# Editing a nanobody against a DUF4258 domain-containing protein

The target is a DUF4258 domain-containing protein from unclassified Betaproteobacteria, possibly just one domain of it.

Target sequence: MEVAAMATYFTEHARARMQQRGISAAAIDMLLSYGRTSHDHHGGEIVFFDKAARERLAKQDPAAARLARTYAVLGSDGMVVTVGHRYRRIRH

Starting nanobody, numbered sequentially along the chain: QVQLQESGGGSVQPGGSLTLSCAASGYTFSNYHMGWFRQAPGKENEGVAAISVMGEVTTYADSVKGRFTISRDNAKDTVYLRMNSLKPEDTAIYYCASAKKFSLKPSNYEYWGQGTQVTVSS

The two are predicted to dock like this:
């Protein structure tokens, strides 16, 4: 079942955010595959598309532009603990 | 103990097909990107195909695009390589491998299988 497969990768909180924001597992898989990771000192991670990748995605179509703004937060065990869209007004 | 075991190799005529399997154990398989690599005599180890942790993203070496298909079954801790339209230049030892980074570069892969021989001869 898709729900059981989702629990393999996503906390309950992350799944709720994905539903609220219309973010698919496929989008997160693409983010984990091509995104850049920023680490904290405790093993936590934020995965996001860098500026060059966001610019390339933004030129393709509305779905790719939405993907470009997607980010994920990983816990120390590698589970996705939250997701969202970045509407950054500050560069990076 | 992390273990990757390839199977399904063998000899076929040009134009033939083979499907390789790689069974994983001893780690959380679903957290890793998987790749297939090959090494022919006198050549460097080269990336053939890679698949993302959830199976939604794949990439292939140009030399195999359209002929080879990578897939995974996370419920069975197994990754596959379906090889169609095989050519003599596909002759090599094929390895499966696991990585935390999605890539066709062998240097990014941390766990490796023992390899399975594929021979394509006219």
């Amino acid at each position: 079942m898709e729900v059981a497969a989702m629990a393999t990768y996503f906390t309950e909180h992350a799944r709720a955010r994905m539903q609220q924001r219309g973010i698919s597992a496929a989008a997160i898989d693409m983010l984990l595959s091509y995104g850049r990771t920023s680490h904290d000192h405790h093993g936590g991670e934020i995965v996001f598309f860098d500026k060059a990748a966001r610019e390339r995605l933004a030129k393709q179509d509305p779905a790719a532009a939405r993907l470009a703004r997607t980010y994920a937060v990983l816990g120390s065990d590698g589970m996705v603990v939250t997701v969202g869209h970045r509407y950054r007004r500050i560069r990076h | 103990q992390v273990q990757l075991q390839e199977s399904g190799g063998g000899s076929v005529q040009p134009g033939g097909s083979l499907t390789l399997s790689c069974a994983a154990s001893g780690y959380t398989f679903s957290n890793y990107h998987m790749g297939w690599f090959r090494q022919a005599p006198g050549k460097e180890n080269e990336g053939v195909a890679a698949i993302s942790v959830m199976g939604e993203v794949t990439t292939y070496a140009d030399s195999v695009k359209g002929r080879f298909t990578i897939s995974r079954d996370n419920a069975k801790d197994t990754v596959y390589l379906r090889m169609n339209s095989l050519k003599p230049e596909d002759t090599a030892i094929y390895y499966c491998a696991s990585a935390k980074k999605f890539s066709l570069k062998p240097s990014n892969y941390e766990y490796w299988g023992q390899g399975t021989q594929v021979t394509v001869s006219s």

All structures and binding effects here are computed rather than measured, and may be mistaken.

## S30F, S52V and V57L

With S30F in CDR1 and S52V and V57L in CDR2, predicted binding is greatly reduced. In the starting template, Ser30 lies against the target's Tyr9, Ser52 hydrogen-bonds to its Asp29, and Val57 rests on its Met30, Ser33 and Tyr34. The mutant cannot be placed reliably. Valine has no hydroxyl to offer Asp29, a plausible cause, though the other edits may contribute.

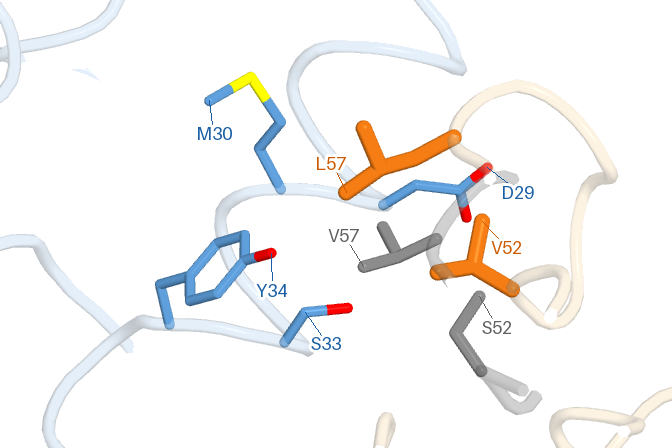
V57L and S52V beside target Asp29, Met30, Ser33 and Tyr34, with old side chains gray, new ones orange and target residues blue. Each close-up shows one of several predicted models, with close polar atoms joined by dashes; the discussion ignores those that don't recur across predictions.

## S30G and E56G

S30G with E56G leaves predicted binding essentially unchanged. Gly30 only grazes target Tyr9. In CDR2, Gly56 gives up glutamate's packing on target Ala26 and Asp29 but keeps the backbone hydrogen bond to Asp29. The binder's Asn31 and His33 gain hydrogen bonds to the target backbone at Asp77 and Leu32, perhaps compensating. The template stays.

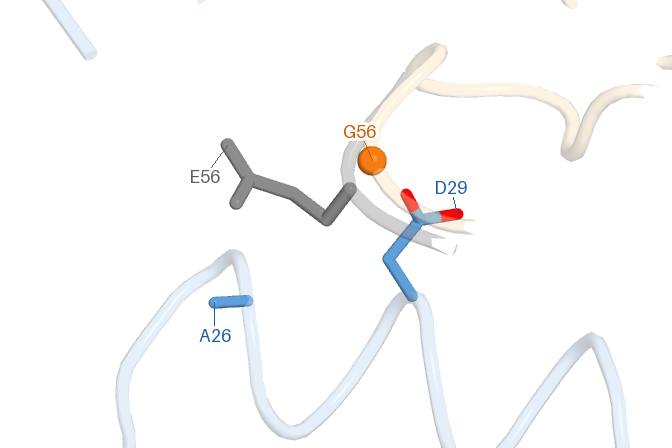
E56G near target Ala26 and Asp29.

## S30D and F102Q

The modelled interaction gets weaker with S30D and F102Q. Asp30 merely brushes target Thr8 and Tyr9. In CDR3, Gln102 still meets target Ser33 and Tyr34, but a polar amide probably suits Tyr34 less well than a phenyl ring. Neighboring contacts also shift, with the binder's Met54 leaving target Ala25.

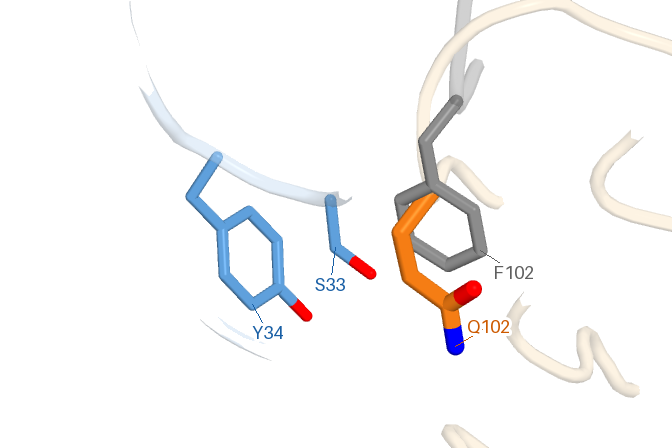
F102Q next to target Ser33 and Tyr34.

## S30Y and V53L

S30Y and V53L together are predicted to boost binding. Tyr30 spreads across target Thr8 and Tyr9 and adds a backbone hydrogen bond to Tyr9. In CDR2, Leu53 keeps valine's backbone bond to Tyr9, adds another to target Asp29, and reaches target Leu32, a natural hydrophobic partner. Either edit could supply the gain, and both enter the template.

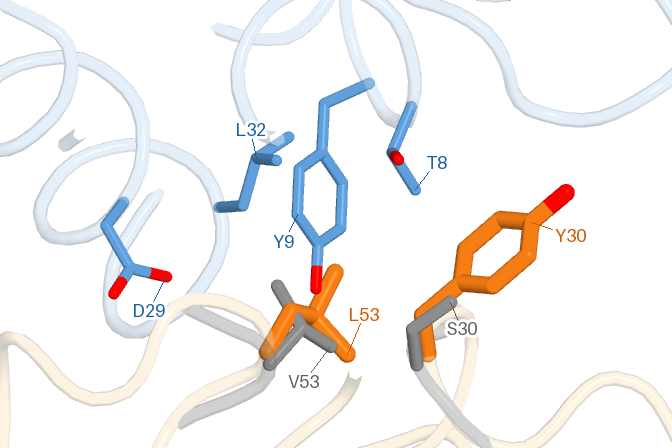
V53L and S30Y with target Thr8, Tyr9, Asp29 and Leu32.

## S52D and E56F

Predicted binding falls sharply with S52D and E56F. Ser52 and Glu56 both engage target Asp29 in the template, whereas the mutant has no dependable pose. Replacing a hydroxyl with a carboxylate beside another carboxylate should be repulsive, so I suspect Asp52, although Phe56 is not cleared.

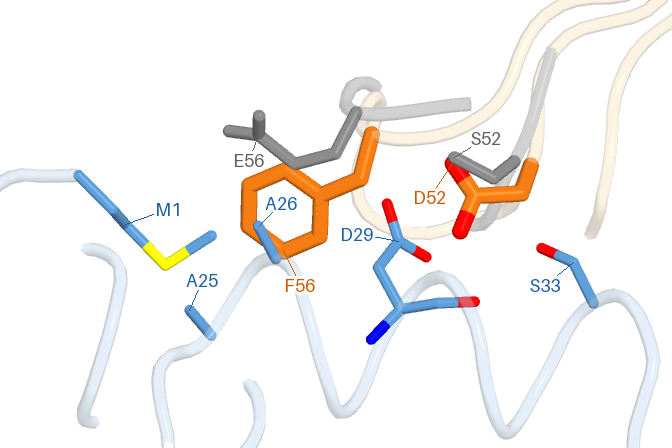
E56F and S52D laid onto the template's pose, near target Ala25, Ala26 and Asp29.

## G55H and V57S

G55H plus V57S makes the modelled interaction much weaker. No trustworthy complex emerges, so only the old contacts can guide us. The backbone of Gly55 in CDR2 hydrogen-bonds to target Asp29, and histidine may not fit that arrangement. Serine also removes Val57's hydrophobic cover from target Met30 and Tyr34.

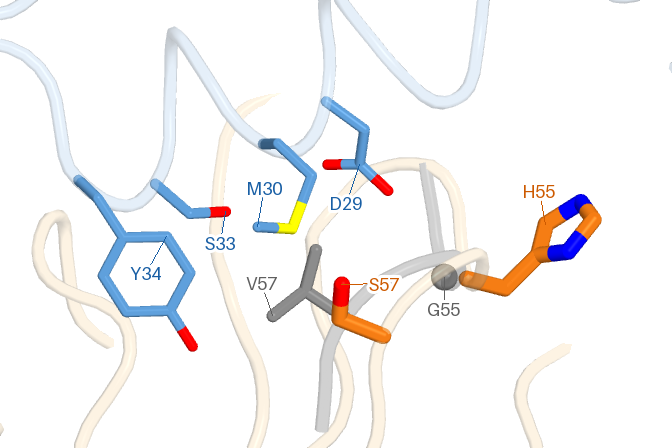
V57S and G55H beside target Asp29, Met30, Ser33 and Tyr34.

## N31Y and S52Y

The N31Y and S52Y mutant is far inferior by the score, and its placement is uncertain. Asn31 in CDR1 makes only a glancing contact with target Asp77, while Ser52 bonds to target Asp29. Tyrosine retains a hydroxyl but holds it much farther out, and its ring probably crowds the target helix.

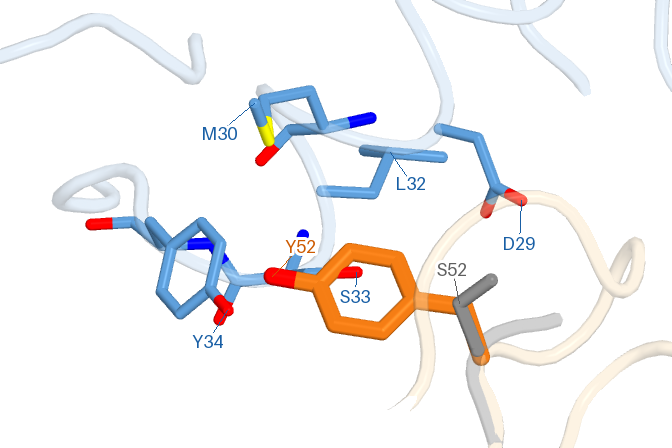
S52Y laid onto the template's pose, beside target Asp29, Leu32, Ser33 and Tyr34.

## M54K and F102K

M54K and F102K are predicted to diminish binding severely, and the model finds no convincing pose. In the template, Met54 of CDR2 nestles among target Met1, Tyr9, Phe10 and Asp29, and Phe102 covers target Ser33 and Tyr34. Both sites are substantially nonpolar, so burying a charge at either is probably costly.

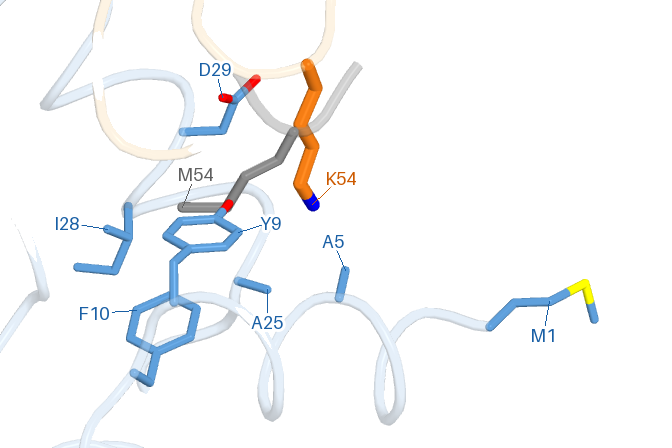
M54K among target Met1, Tyr9, Phe10, Ala25, Ile28 and Asp29.

## S52G and L53M

With S52G and L53M, predicted binding drops steeply. Gly52 loses the hydrogen bond to target Asp29. Met53 still reaches target Leu32, but the backbone bonds from binder positions 53 and 30 to target Tyr9 disappear. New contacts from the binder's Val57 to Asp29 evidently do not make up for this. Since glycine cannot crowd anything, bulk alone seems insufficient to explain the sensitivity at 52.

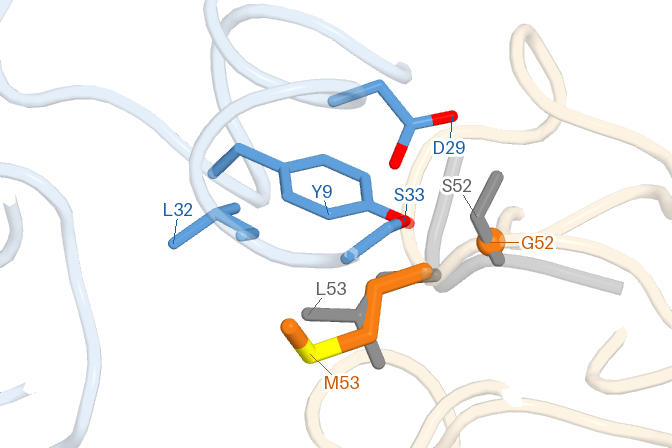
L53M and S52G with target Tyr9, Asp29, Leu32 and Ser33.

## Y30S, E56Y and E110D

Predicted binding is improved by Y30S, E56Y and E110D. Tyr56 keeps glutamate's contacts with target Ala26 and Asp29 and extends to Met1 and Ala25. Covering this nonpolar patch while removing a negative charge near Asp29 is the likeliest benefit, though it is not isolated. The restored Ser30 lets go of target Thr8 but holds Tyr9, and the binder's Leu53 loses its backbone bond to Asp29. Position 110 in CDR3 has no lasting target contact before or after. All three edits pass into the template.

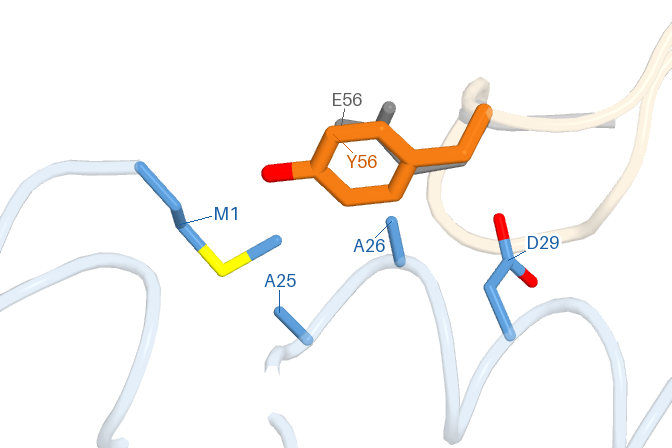
E56Y against target Met1, Ala25, Ala26 and Asp29.

## S52R and M54F

The modelled interaction gets far weaker with S52R and M54F, leaving no credible pose. Arginine might seem a good partner for target Asp29, but it is probably too long for serine's place. A rigid phenylalanine may also fit poorly where flexible Met54 lies among target Met1, Tyr9, Phe10 and Ala25.

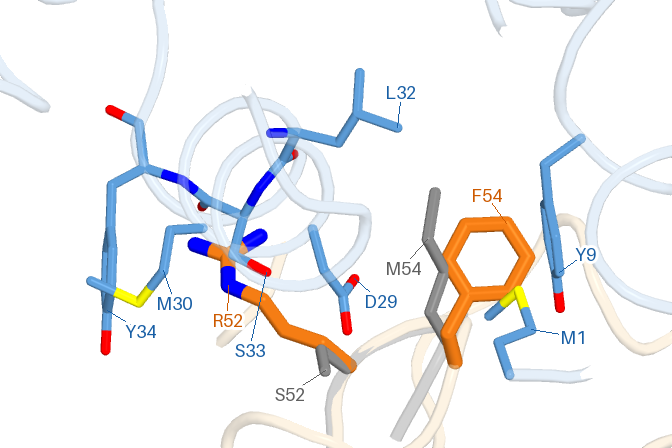
M54F and S52R laid onto the template's pose, near target Met1, Tyr9, Asp29 and Leu32.

## L53N and F102E

L53N combined with F102E greatly reduces predicted binding. Asn53 preserves the backbone bond to target Tyr9 but loses leucine's packing on Tyr9 and Leu32. Glu102 scarcely reaches target Ser33 and Tyr34, and the binder's Met54 slips off target Ala25. The loss of hydrophobic contact probably accounts for the result.

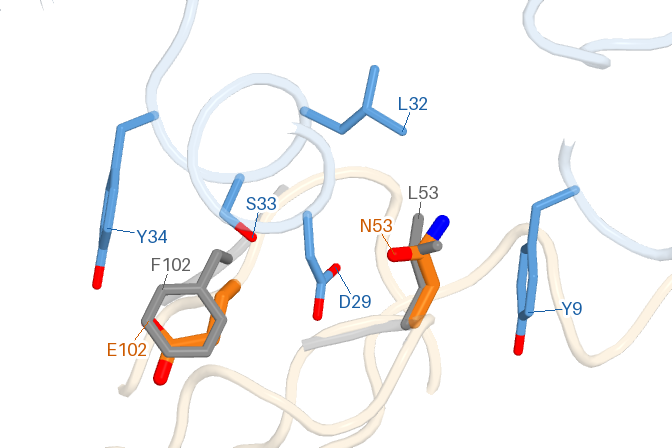
L53N and F102E with target Tyr9, Leu32, Ser33 and Tyr34.

## K105R and S107E

After K105R and S107E, predicted binding is about the same. Neither CDR3 position touches the target consistently in either version, which fits the indifference to an added charge. The template is kept.

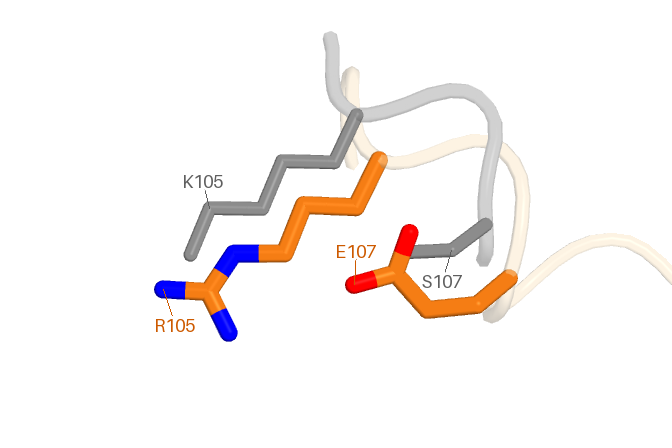
K105R and S107E, with no target residue close enough to draw.

## N31G and L53A

N31G and L53A are predicted to diminish binding. Gly31 loses a light touch on target Asp77. Ala53 maintains the backbone bond to target Tyr9 but is too short to pack against Tyr9 or Leu32, which looks like the greater loss.

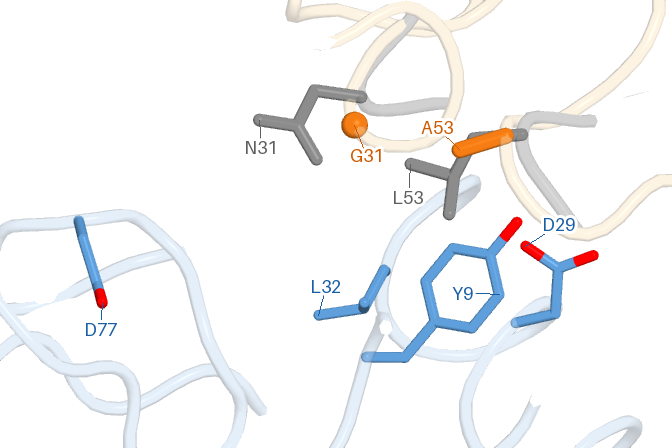
L53A and N31G near target Tyr9, Leu32 and Asp77.

## S52T and L53A

Pairing S52T with L53A lowers predicted binding by a large margin. Ala53 again lacks leucine's packing. Thr52 still hydrogen-bonds to target Asp29 and now presses against it, while the binder's Met54 loses target Met1 and Ala25 and its Val57 loses target Tyr34. The drop exceeds that of the previous Ala53 mutant, suggesting that even an extra methyl at 52 disturbs the loop.

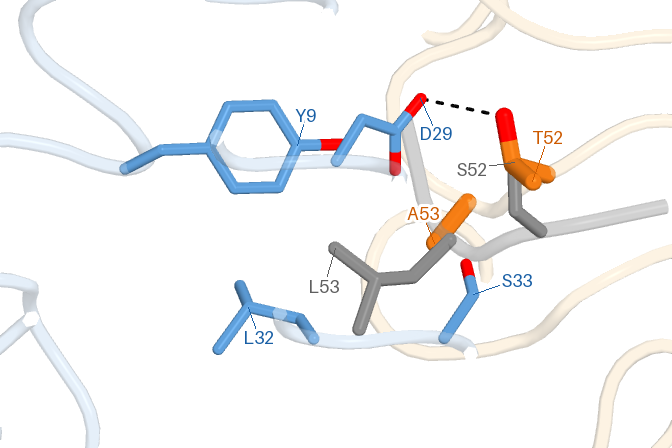
L53A and S52T beside target Tyr9, Asp29, Leu32 and Ser33.

## H33Y and Y56I

H33Y with Y56I has little effect on predicted binding. In CDR1, Tyr33 keeps histidine's contact with target Ser33 and adds a hydrogen bond to the backbone of target Leu32. Ile56 holds target Ala26 and Asp29 but no longer reaches Met1 or Ala25. Gain and loss may cancel, and neither edit is carried forward.

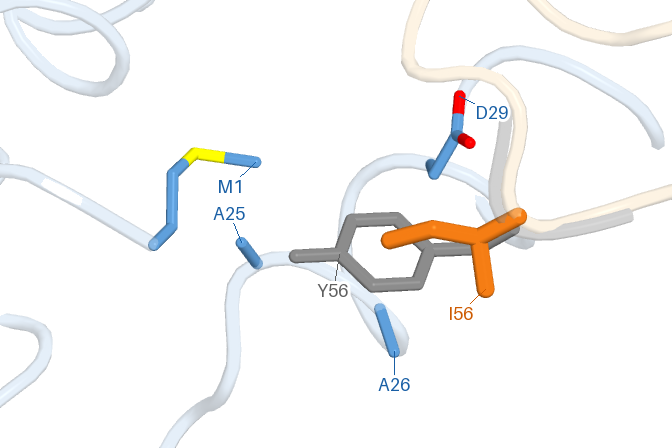
Y56I near target Met1, Ala25, Ala26 and Asp29.

## T58I and K100R

The modelled interaction gets stronger with T58I and K100R. Position 58 in CDR2 makes no persistent target contact as either residue. In CDR3, Arg100 just reaches Leu74 on a target strand, where lysine had no stable contact. So slight a touch does not explain the gain, but both edits join the template.

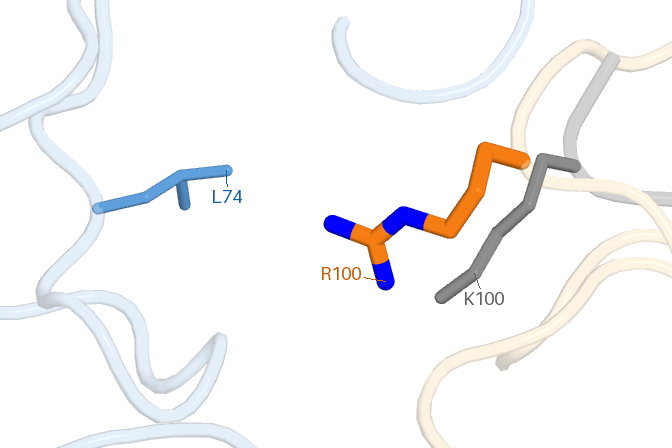
K100R beside target Leu74.

## L53Y and Y56M

Predicted binding is much reduced by L53Y and Y56M. Both new residues keep their predecessors' partners: target Tyr9 and Leu32 for Tyr53, and target Met1, Ala25, Ala26 and Asp29 for Met56. Elsewhere, the binder's Ser30 and His33 lose their packing on target Tyr9 and Ser33, and its Met54 loses the backbone bond to Asp29. The bulkier Tyr53 may be wedging the surfaces apart.

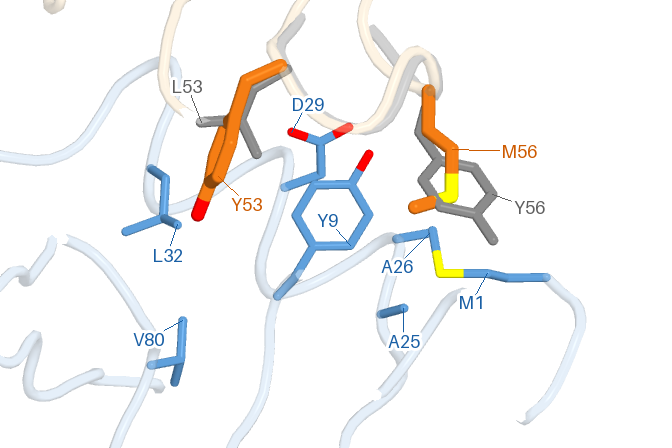
Y56M and L53Y with target Met1, Tyr9, Ala25, Ala26, Asp29 and Leu32.

## The resulting design

The best design carries V53L, E56Y, T58I, K100R and E110D. Its predicted binding is far better than that of the starting nanobody, and its interface is modelled with confidence.

Final sequence: QVQLQESGGGSVQPGGSLTLSCAASGYTFSNYHMGWFRQAPGKENEGVAAISLMGYVITYADSVKGRFTISRDNAKDTVYLRMNSLKPEDTAIYYCASARKFSLKPSNYDYWGQGTQVTVSS

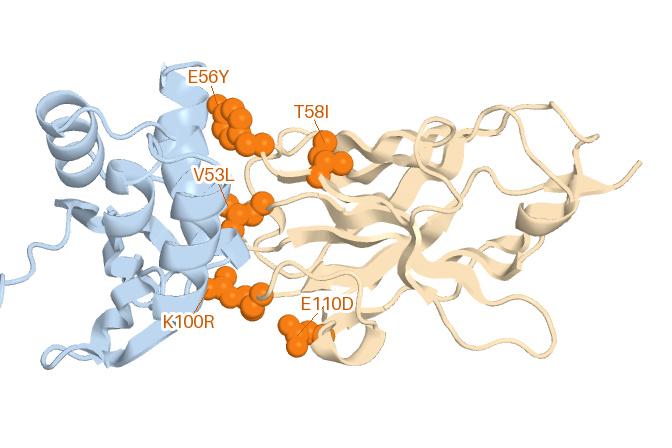
The whole final complex, with the target pale blue, the binder pale orange and side chains that differ from the start as orange spheres.

## What this target wants

The predictions favor a CDR2 fitted closely around the target's helical Asp29, with hydrogen bonds from the Ser52 side chain and the backbones of Met54, Gly55 and Tyr56. Small, hydroxyl-bearing serine appears especially important: every mutant that replaces it fares far worse, though each carries other edits too.

Around this polar center, the models favor nonpolar packing. Binder position 53 suits a medium-sized aliphatic residue, leucine, against target Tyr9 and Leu32. Flexible Met54 fills the space among target Met1, Tyr9, Phe10, Ala25 and Ile28. Position 56 is more tolerant, with tyrosine covering target Met1, Ala25 and Ala26. Val57 lies on target Met30, and both it and aromatic Phe102 meet target Ser33 and Tyr34. At the edges, the binder's Ser30 and framework Asn74 hold target Tyr9, and its Asn31 bonds to the backbone of target Asp77.

The predictions argue against replacing Ser52 or Gly55, against tiny, polar or bulky aromatic residues at 53, and against charged or polar residues at 54, 57 and 102. These cautions rest on combined edits, so the responsibility of any single position remains an inference.